The target is the hydrogenase maturation factor HypA from a Chloroflexota bacterium.

Target sequence: MHEGALTEDLFEHVLIHAKEANARRVARVKVTIGALSDATPDSIKFYFDALAPGTLAEGAALEFESAPGLAHCVACNKDVEIDELYAACPDCGAFPLKVTRGNGVYLSSLEVETDEAKHEHIHK

Starting nanobody, numbered sequentially along the chain: QVQLVESGGGSVQAGGSLRLSCAASGVISSFLSVGWFRQAPGKQREFVAAIDSRRGRTYYADSVKGRFTITRDNAKNTMYLQMDSLKPEDTAVYYCNADRALPGDEVQDYWGQGTQVTVSS

Here is the predicted structure of the unmutated complex.
């Protein structure tokens, strides 16, 4: 399933970064969901919670934020925010603009616990 | 490498119908979107129709709305453009187009080589 593959990739990145930080436990995972992605917080959490038992990420709190979809308007020579894969430029009306970013799911930051420090923030 | 191959072009009289096909070498359901553009001689390429592959939403240019229908068959890895009530103004080379998500939130687009549609009055 598409959300399952996205979450598995996210989860792998979480564990890699937690290991690099010598974490004893992952406390929080902040996830960016692109506005053009079909993934939802509930679907990501469902798959993450299935992967996490027995790992450093067991019991981690997931926090979600959104990032806008972006397209480039050649007529205006700038990036514009879009909410559909095929959108009109809000400034000049050019149609269709095609998406360039905001279609994925990404790790934004990690909060981990180590033996020395109770919490560290790892920004991605 | 993704390759897109169009077929089904040809000549018809005004009022006639054609069905274009686009076969993909990659899994068509894995693209963000698939669609059709067209270009008449001396004109800029223009949008015709597209499908948001993930959400299933369809998009049409105003000039073809109600006359053209875009569909896909994921089992056959093929996209179709049914063109009804054709007009001389629909004469153009029709290009299949697809966008694929790449790692790092990037998008790569792919284009076919085109198929000629000619509508006689």
């Amino acid at each position: 399933m598409h959300e399952g593959a996205l979450t598995e990739d996210l989860f792998e990145h979480v564990l890699i970064h937690a290991k690099e930080a010598n974490a004893r436990r992952v406390a929080r995972v902040k996830v960016t969901i692109g506005a053009l992605s079909d993934a939802t917080p509930d679907s990501i959490k469902f798959y993450f919670d299935a992967l996490a038992p027995g790992t450093l990420a067991e019991g981690a709190a997931l926090e979600f934020e959104s990032a806008p979809g972006l397209a480039h308007c050649v007529a205006c020579n700038k990036d514009v925010e879009i909410d559909e894969l095929y959108a009109a430029c809000p400034d000049c009306g050019a149609f269709p603009l095609k998406v360039t970013r905001g279609n994925g799911v990404y790790l934004s930051s990690l909060e981990v616990e180590t033996d020395e420090a109770k919490h560290e923030h790892i920004h991605k | 490498q993704v390759q897109l191959v169009e077929s089904g072009g040809g000549s018809v009289q005004a009022g006639g119908s054609l069905r274009l096909s686009c076969a993909a070498s990659g899994v068509i359901s894995s693209f963000l979107s698939v669609g059709w553009f067209r270009q008449a001689p001396g004109k800029q390429r223009e949008f015709v129709a597209a499908i948001d592959s993930r959400r299933g939403r369809t998009y049409y240019a105003d000039s073809v709305k109600g006359r053209f229908t875009i569909t896909r068959d994921n089992a056959k890895n093929t996209m179709y453009l049914q063109m009804d009530s054709l007009k001389p103004e629909d004469t153009a080379v029709y290009y299949c187009n697809a966008d694929r998500a790449l790692p790092g939130d990037e998008v790569q687009d792919y284009w076919g080589q085109g198929t000629q549609v000619t509508v006689s009055s």

None of these binders has been made or tested, so all structures and binding effects are predictions.

Scoring leucine 32 to serine, in CDR1, suggests better binding to HypA. Leu32 only packs against the target's Asn103, while serine keeps that contact and adds a hydrogen bond, so a small polar group seems to suit this amide. The binder's Ser29 and Arg54 gain hydrogen bonds to the target's His2 and Ser37, although its Asp105 loses those to the backbone of target Asn103 and Gly104. This mutant becomes the template.

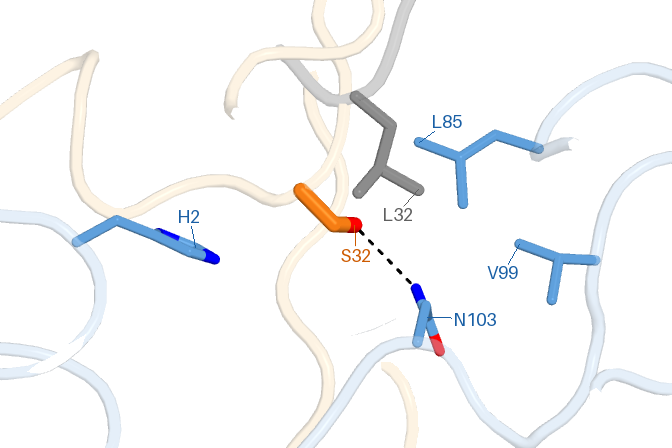
Leucine 32 to serine, with the old side chain gray, the new one orange, and target residues including His2 and Asn103 blue. Only one of the repeated predictions is pictured each time, with dashes for its possible hydrogen bonds; the text counts only contacts that most of the models share.

When valine 34 to methionine (CDR1) and glycine 104 to threonine (CDR3) are introduced, the predicted complex is tighter. Neither side chain at 34 makes steady contact with HypA. Gly104 only grazes the target's helical His13, whereas threonine packs against it. That is the visible gain, but an indirect effect of methionine cannot be excluded. Both substitutions enter the template.

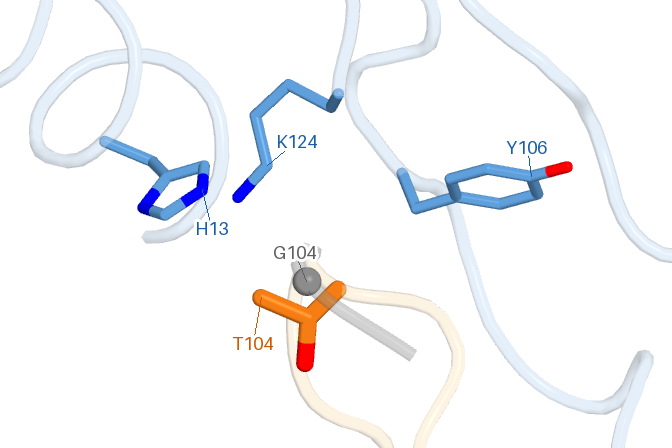
Glycine 104 to threonine, beside target His13 and Tyr106.

In silico, asparagine 97 to valine with aspartate 105 to leucine, both in CDR3, should lower affinity sharply. Valine cannot make Asn97's hydrogen bond to the target's Lys98. Leucine packs on the target's Arg101, but gives up Asp105's salt bridge to it and the contact with neighboring Tyr106. Both basic residues probably prefer polar partners, and a new salt bridge from binder Asp109 to Lys98 does not compensate. The template stands.

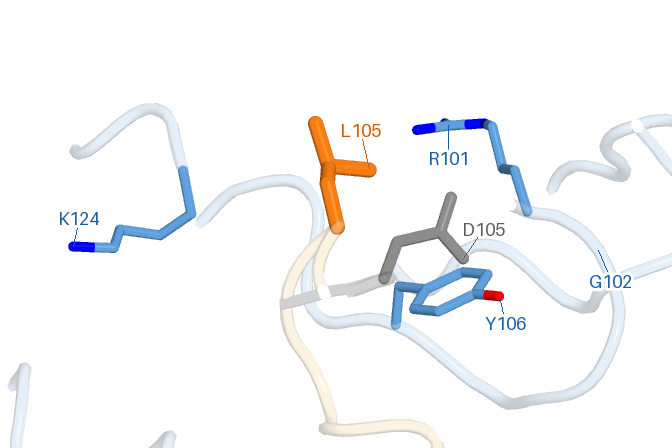
Aspartate 105 to leucine, near target Arg101 and Tyr106.

Scoring phenylalanine 31 to serine (CDR1) with alanine 101 to leucine (CDR3) suggests much poorer binding. Serine loses Phe31's marginal contact with the target's His2, and leucine, like alanine, rests on target Asn103. The larger changes lie elsewhere: the binder's Arg100 loses its salt bridge to Asp9, its Ser29 releases His2, and its Val107 leaves Thr100. Either substitution could be shifting the loops, and neither is kept.

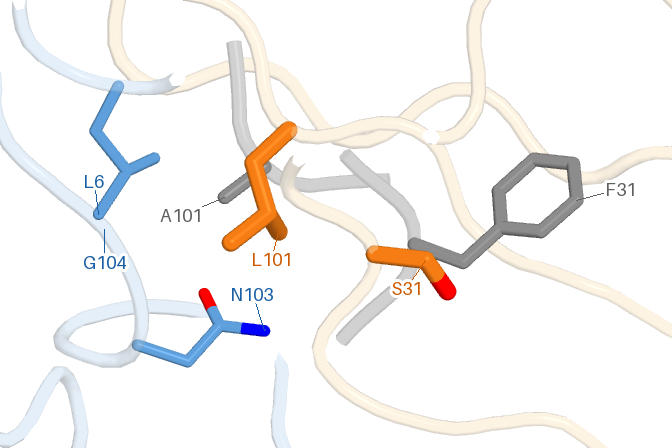
Alanine 101 to leucine and phenylalanine 31 to serine, with target Leu6, Asn103 and Gly104.

When aspartate 105 to glutamate is introduced, the modelled complex is about as tight as before. Glutamate preserves both the salt bridge to the target's Arg101 and the packing on its Tyr106. This CDR3 site apparently accepts either length of acidic side chain. The template retains aspartate.

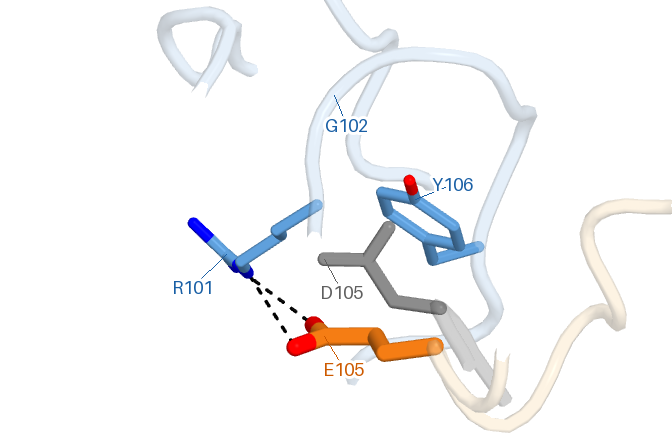
Aspartate 105 to glutamate, with target Arg101, Gly102 and Tyr106.

In silico, aspartate 52 to lysine, in CDR2, should lower affinity. Lysine still packs on the target's Leu85 and gains a salt bridge to its Asp38. However, the binder's Arg55 loses its own bridge to Asp38, and Arg54 loses contact with target His2 and Ser37. Replacing an acid beside these arginines may unsettle them, so the new ion pair merely displaces an existing one. Asp52 stays.

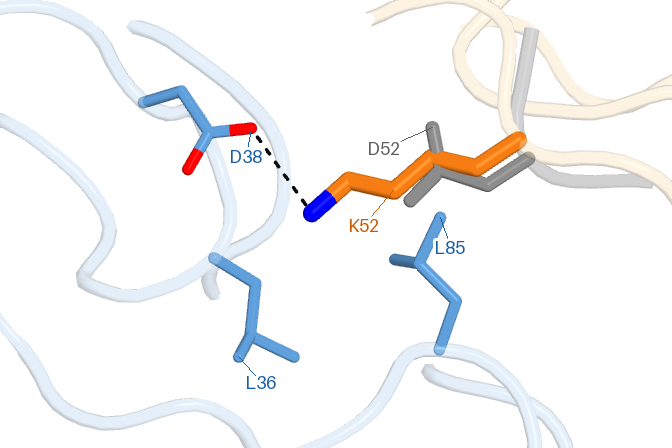
Aspartate 52 to lysine, among target Leu36, Asp38 and Leu85.

Scoring serine 29 to arginine (CDR1) with alanine 101 to serine (CDR3) suggests essentially unchanged binding. Arginine trades a backbone hydrogen bond to the target's His2 for packing on Ala5 and salt bridges to Glu8, Asp9 and Glu12. Serine sits on target Asn103 as alanine does. The contacts do not explain the lack of gain, though exposed salt bridges often barely repay the cost of shedding water. The template is unchanged.

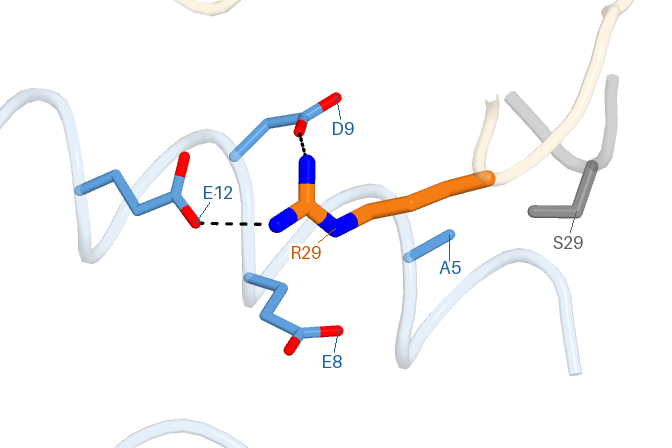
Serine 29 to arginine, facing target Ala5, Glu8, Asp9 and Glu12.

When proline 103 to isoleucine is introduced in CDR3, the predicted complex is far weaker. Pro103 packs against the target's helix at Asp9 and His13, while its backbone hydrogen-bonds to that of Leu107 in a target strand. Isoleucine keeps the packing and also reaches Leu10, but the backbone bond disappears. The rigid proline ring plausibly holds the loop in position for that bond, and it remains in the template.

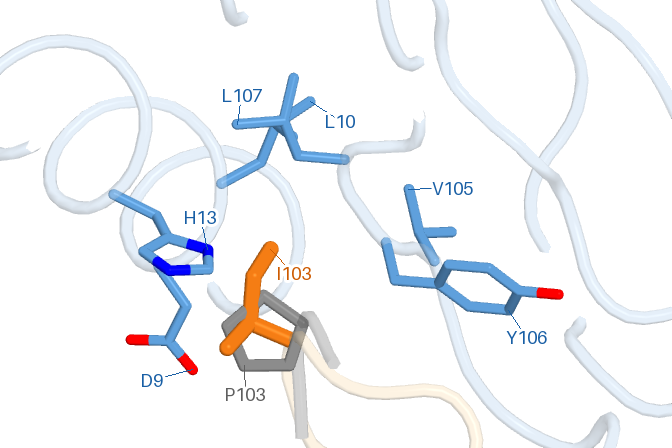
Proline 103 to isoleucine, with target Asp9, Leu10, His13 and Leu107.

In silico, serine 29 to tyrosine (CDR1) with asparagine 97 to tyrosine (CDR3) should raise affinity. Tyr29 loses the backbone bond to the target's His2 and finds no lasting partner. Tyr97 hydrogen-bonds to target Lys98, as asparagine does, and also packs against it. An aromatic ring with a hydroxyl suits lysine's long stem and charged tip, making Tyr97 the likelier contributor, although it is not tried alone. The binder's Arg55 also gains a hydrogen bond to the backbone of target Leu36. This mutant is the new template.

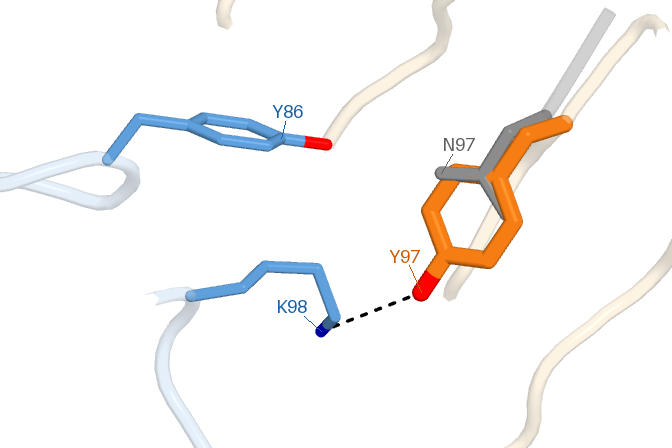
Asparagine 97 to tyrosine, beside target Tyr86 and Lys98.

Scoring arginine 54 to threonine (CDR2) with proline 103 to tyrosine (CDR3) suggests far poorer binding. In the template, Arg54 lies against the target's His2, and Pro103 engages its Asp9, His13 and Leu107. The mutant cannot be placed reliably on HypA, so its contacts are unknown. Losing proline is a reasonable suspect given the isoleucine result, but threonine may contribute. Both substitutions are dropped.

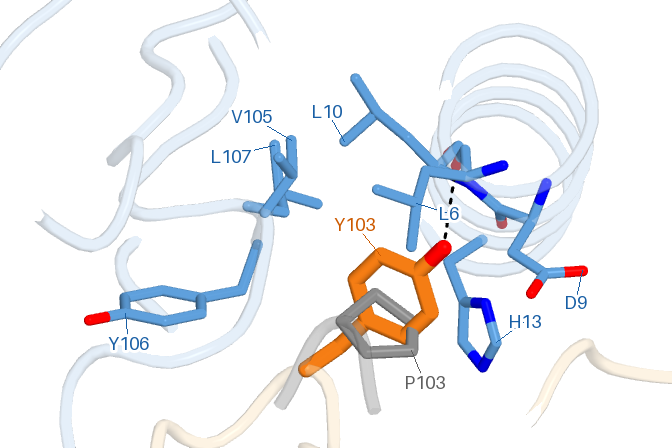
Proline 103 to tyrosine, shown with target Asp9, Leu10, His13 and Leu107.

When serine 30 to asparagine (CDR1) and arginine 57 to lysine (CDR2) are introduced, the computed complex is hardly different. Ser30 only brushes the target's His2 and Ala5, while asparagine packs on Ala5 and hydrogen-bonds to Asp9. Lysine maintains Arg57's salt bridge to target Glu84, suggesting that either base can serve there. The added contacts bring no evident net benefit, and the template stays.

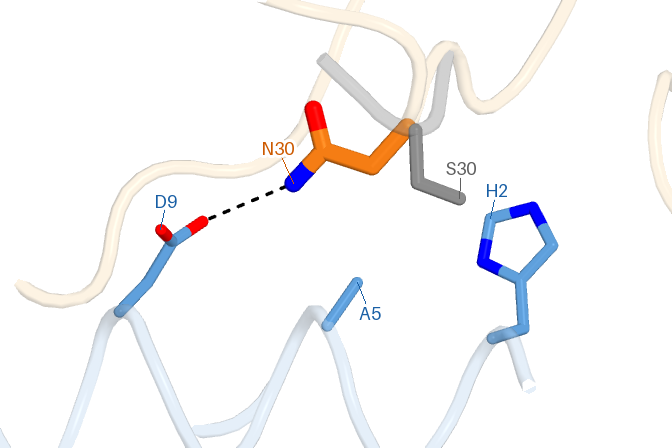
Serine 30 to asparagine, near target His2, Ala5 and Asp9.

In silico, aspartate 99 to glutamate, in CDR3, should lower affinity. Asp99 forms a salt bridge with the target's Lys98, but glutamate hydrogen-bonds to target Asn103 instead. The binder's Tyr97 also loses its hold on Lys98. Unlike position 105, this site seems to need the shorter acid to place its charge, so aspartate is retained.

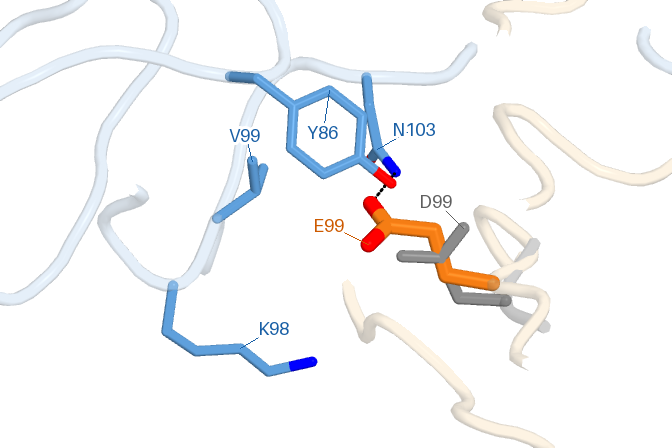
Aspartate 99 to glutamate, with target Tyr86, Lys98 and Asn103.

Scoring alanine 50 to valine (CDR2) with aspartate 105 to tyrosine (CDR3) suggests poorer binding. Valine still packs on the target's Tyr86, but the binder's Ser33 loses both its hydrogen bond and its packing there, perhaps through crowding. Tyr105 keeps the packing on target Arg101 and Tyr106 and hydrogen-bonds to Thr32 and Ser108, yet forfeits the salt bridge to Arg101. Either loss could matter, and neither substitution is adopted.

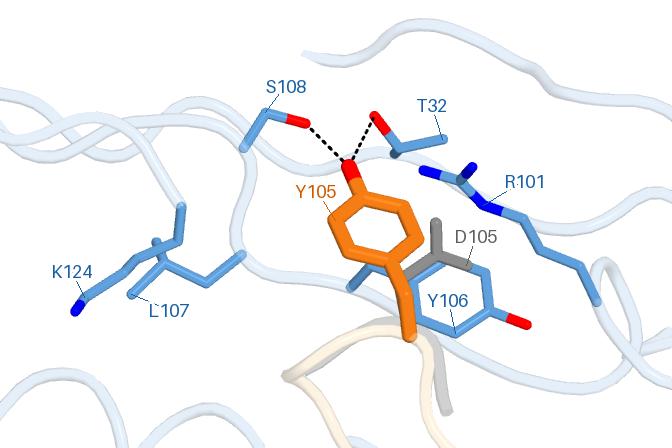
Aspartate 105 to tyrosine, among target Thr32, Arg101, Tyr106 and Ser108.

When alanine 101 to valine and proline 103 to valine are introduced in CDR3, the predicted complex is weaker. Val101 keeps alanine's contact with the target's Asn103. Val103 still touches target Asp9 and His13 but, like isoleucine, lacks the backbone bond to Leu107, and the binder's Thr104 slips off His13. New polar contacts from binder Arg54 and Asp105 do not make up the difference. This fits a shaping role for proline, though Val101 may share the cost. The template holds.

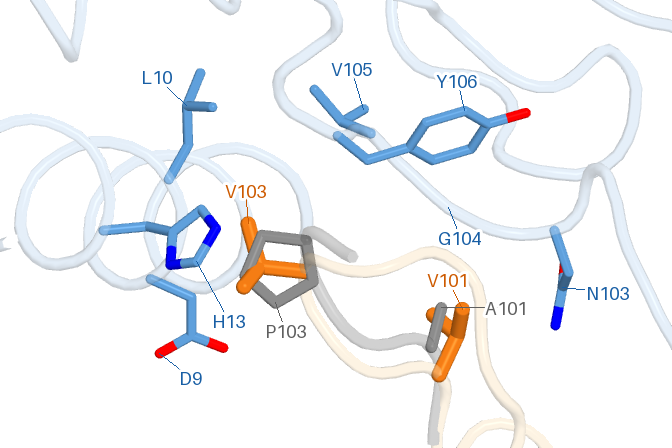
Proline 103 to valine and alanine 101 to valine, with target Asp9, His13 and Asn103.

In silico, aspartate 52 to leucine with arginine 57 to lysine, both in CDR2, should lower affinity. Leucine extends the packing from the target's Leu85 to Tyr86, and lysine keeps the bridge to Glu84. However, the binder's Arg54 leaves His2, its Arg55 releases the Leu36 backbone, and its Tyr97 loses the hydrogen bond to Lys98. Since Lys57 appears tolerated in an earlier pairing, suspicion falls on position 52, where both replacements coincide with disturbed arginines. Neither substitution is kept.

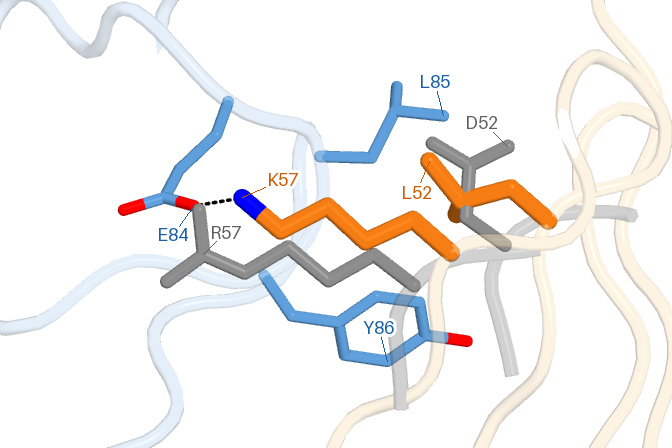
Aspartate 52 to leucine and arginine 57 to lysine, beside target Glu84, Leu85 and Tyr86.

The best design is the template carrying Tyr29, Ser32, Met34, Tyr97 and Thr104. It is predicted to bind far better than the starting nanobody, with a confidently modelled interface.

Its sequence: QVQLVESGGGSVQAGGSLRLSCAASGVIYSFSSMGWFRQAPGKQREFVAAIDSRRGRTYYADSVKGRFTITRDNAKNTMYLQMDSLKPEDTAVYYCYADRALPTDEVQDYWGQGTQVTVSS

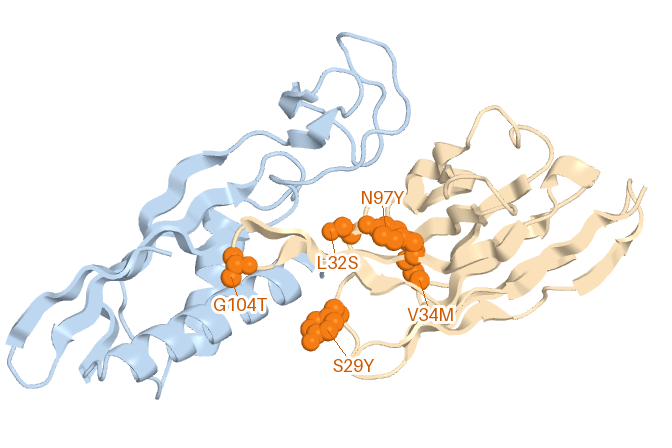
The whole final complex, with HypA pale blue, the nanobody pale orange, and side chains that differ from the start as orange spheres.

Against HypA, the predictions favor a CDR3 with Pro103 set against the target's Asp9, His13 and Leu107, Thr104 on His13, and Arg100 paired with Asp9. The target's Lys98 is best served by the short acid Asp99 together with Tyr97, and its Arg101 by either acid at binder position 105. Target Asn103 suits a small hydrogen-bonding residue at 32, with alanine or serine at 101.

Around the target's Tyr86, the favored design keeps Ser33, a small Ala50, and the aromatics Phe47 and Tyr59, although those aromatics are never varied. It also keeps Asp52 beside Arg54 and Arg55, and a basic residue at 57 for target Glu84.

The models argue against replacing the binder's Pro103 or Asp52 or lengthening Asp99. Less certainly, since the evidence comes from paired substitutions, they disfavor removing the charge at 105 or adding bulk at 50 or 101. Extra CDR1 contacts with the acidic helix show no clear predicted benefit, and new contacts that displace established ones are best avoided.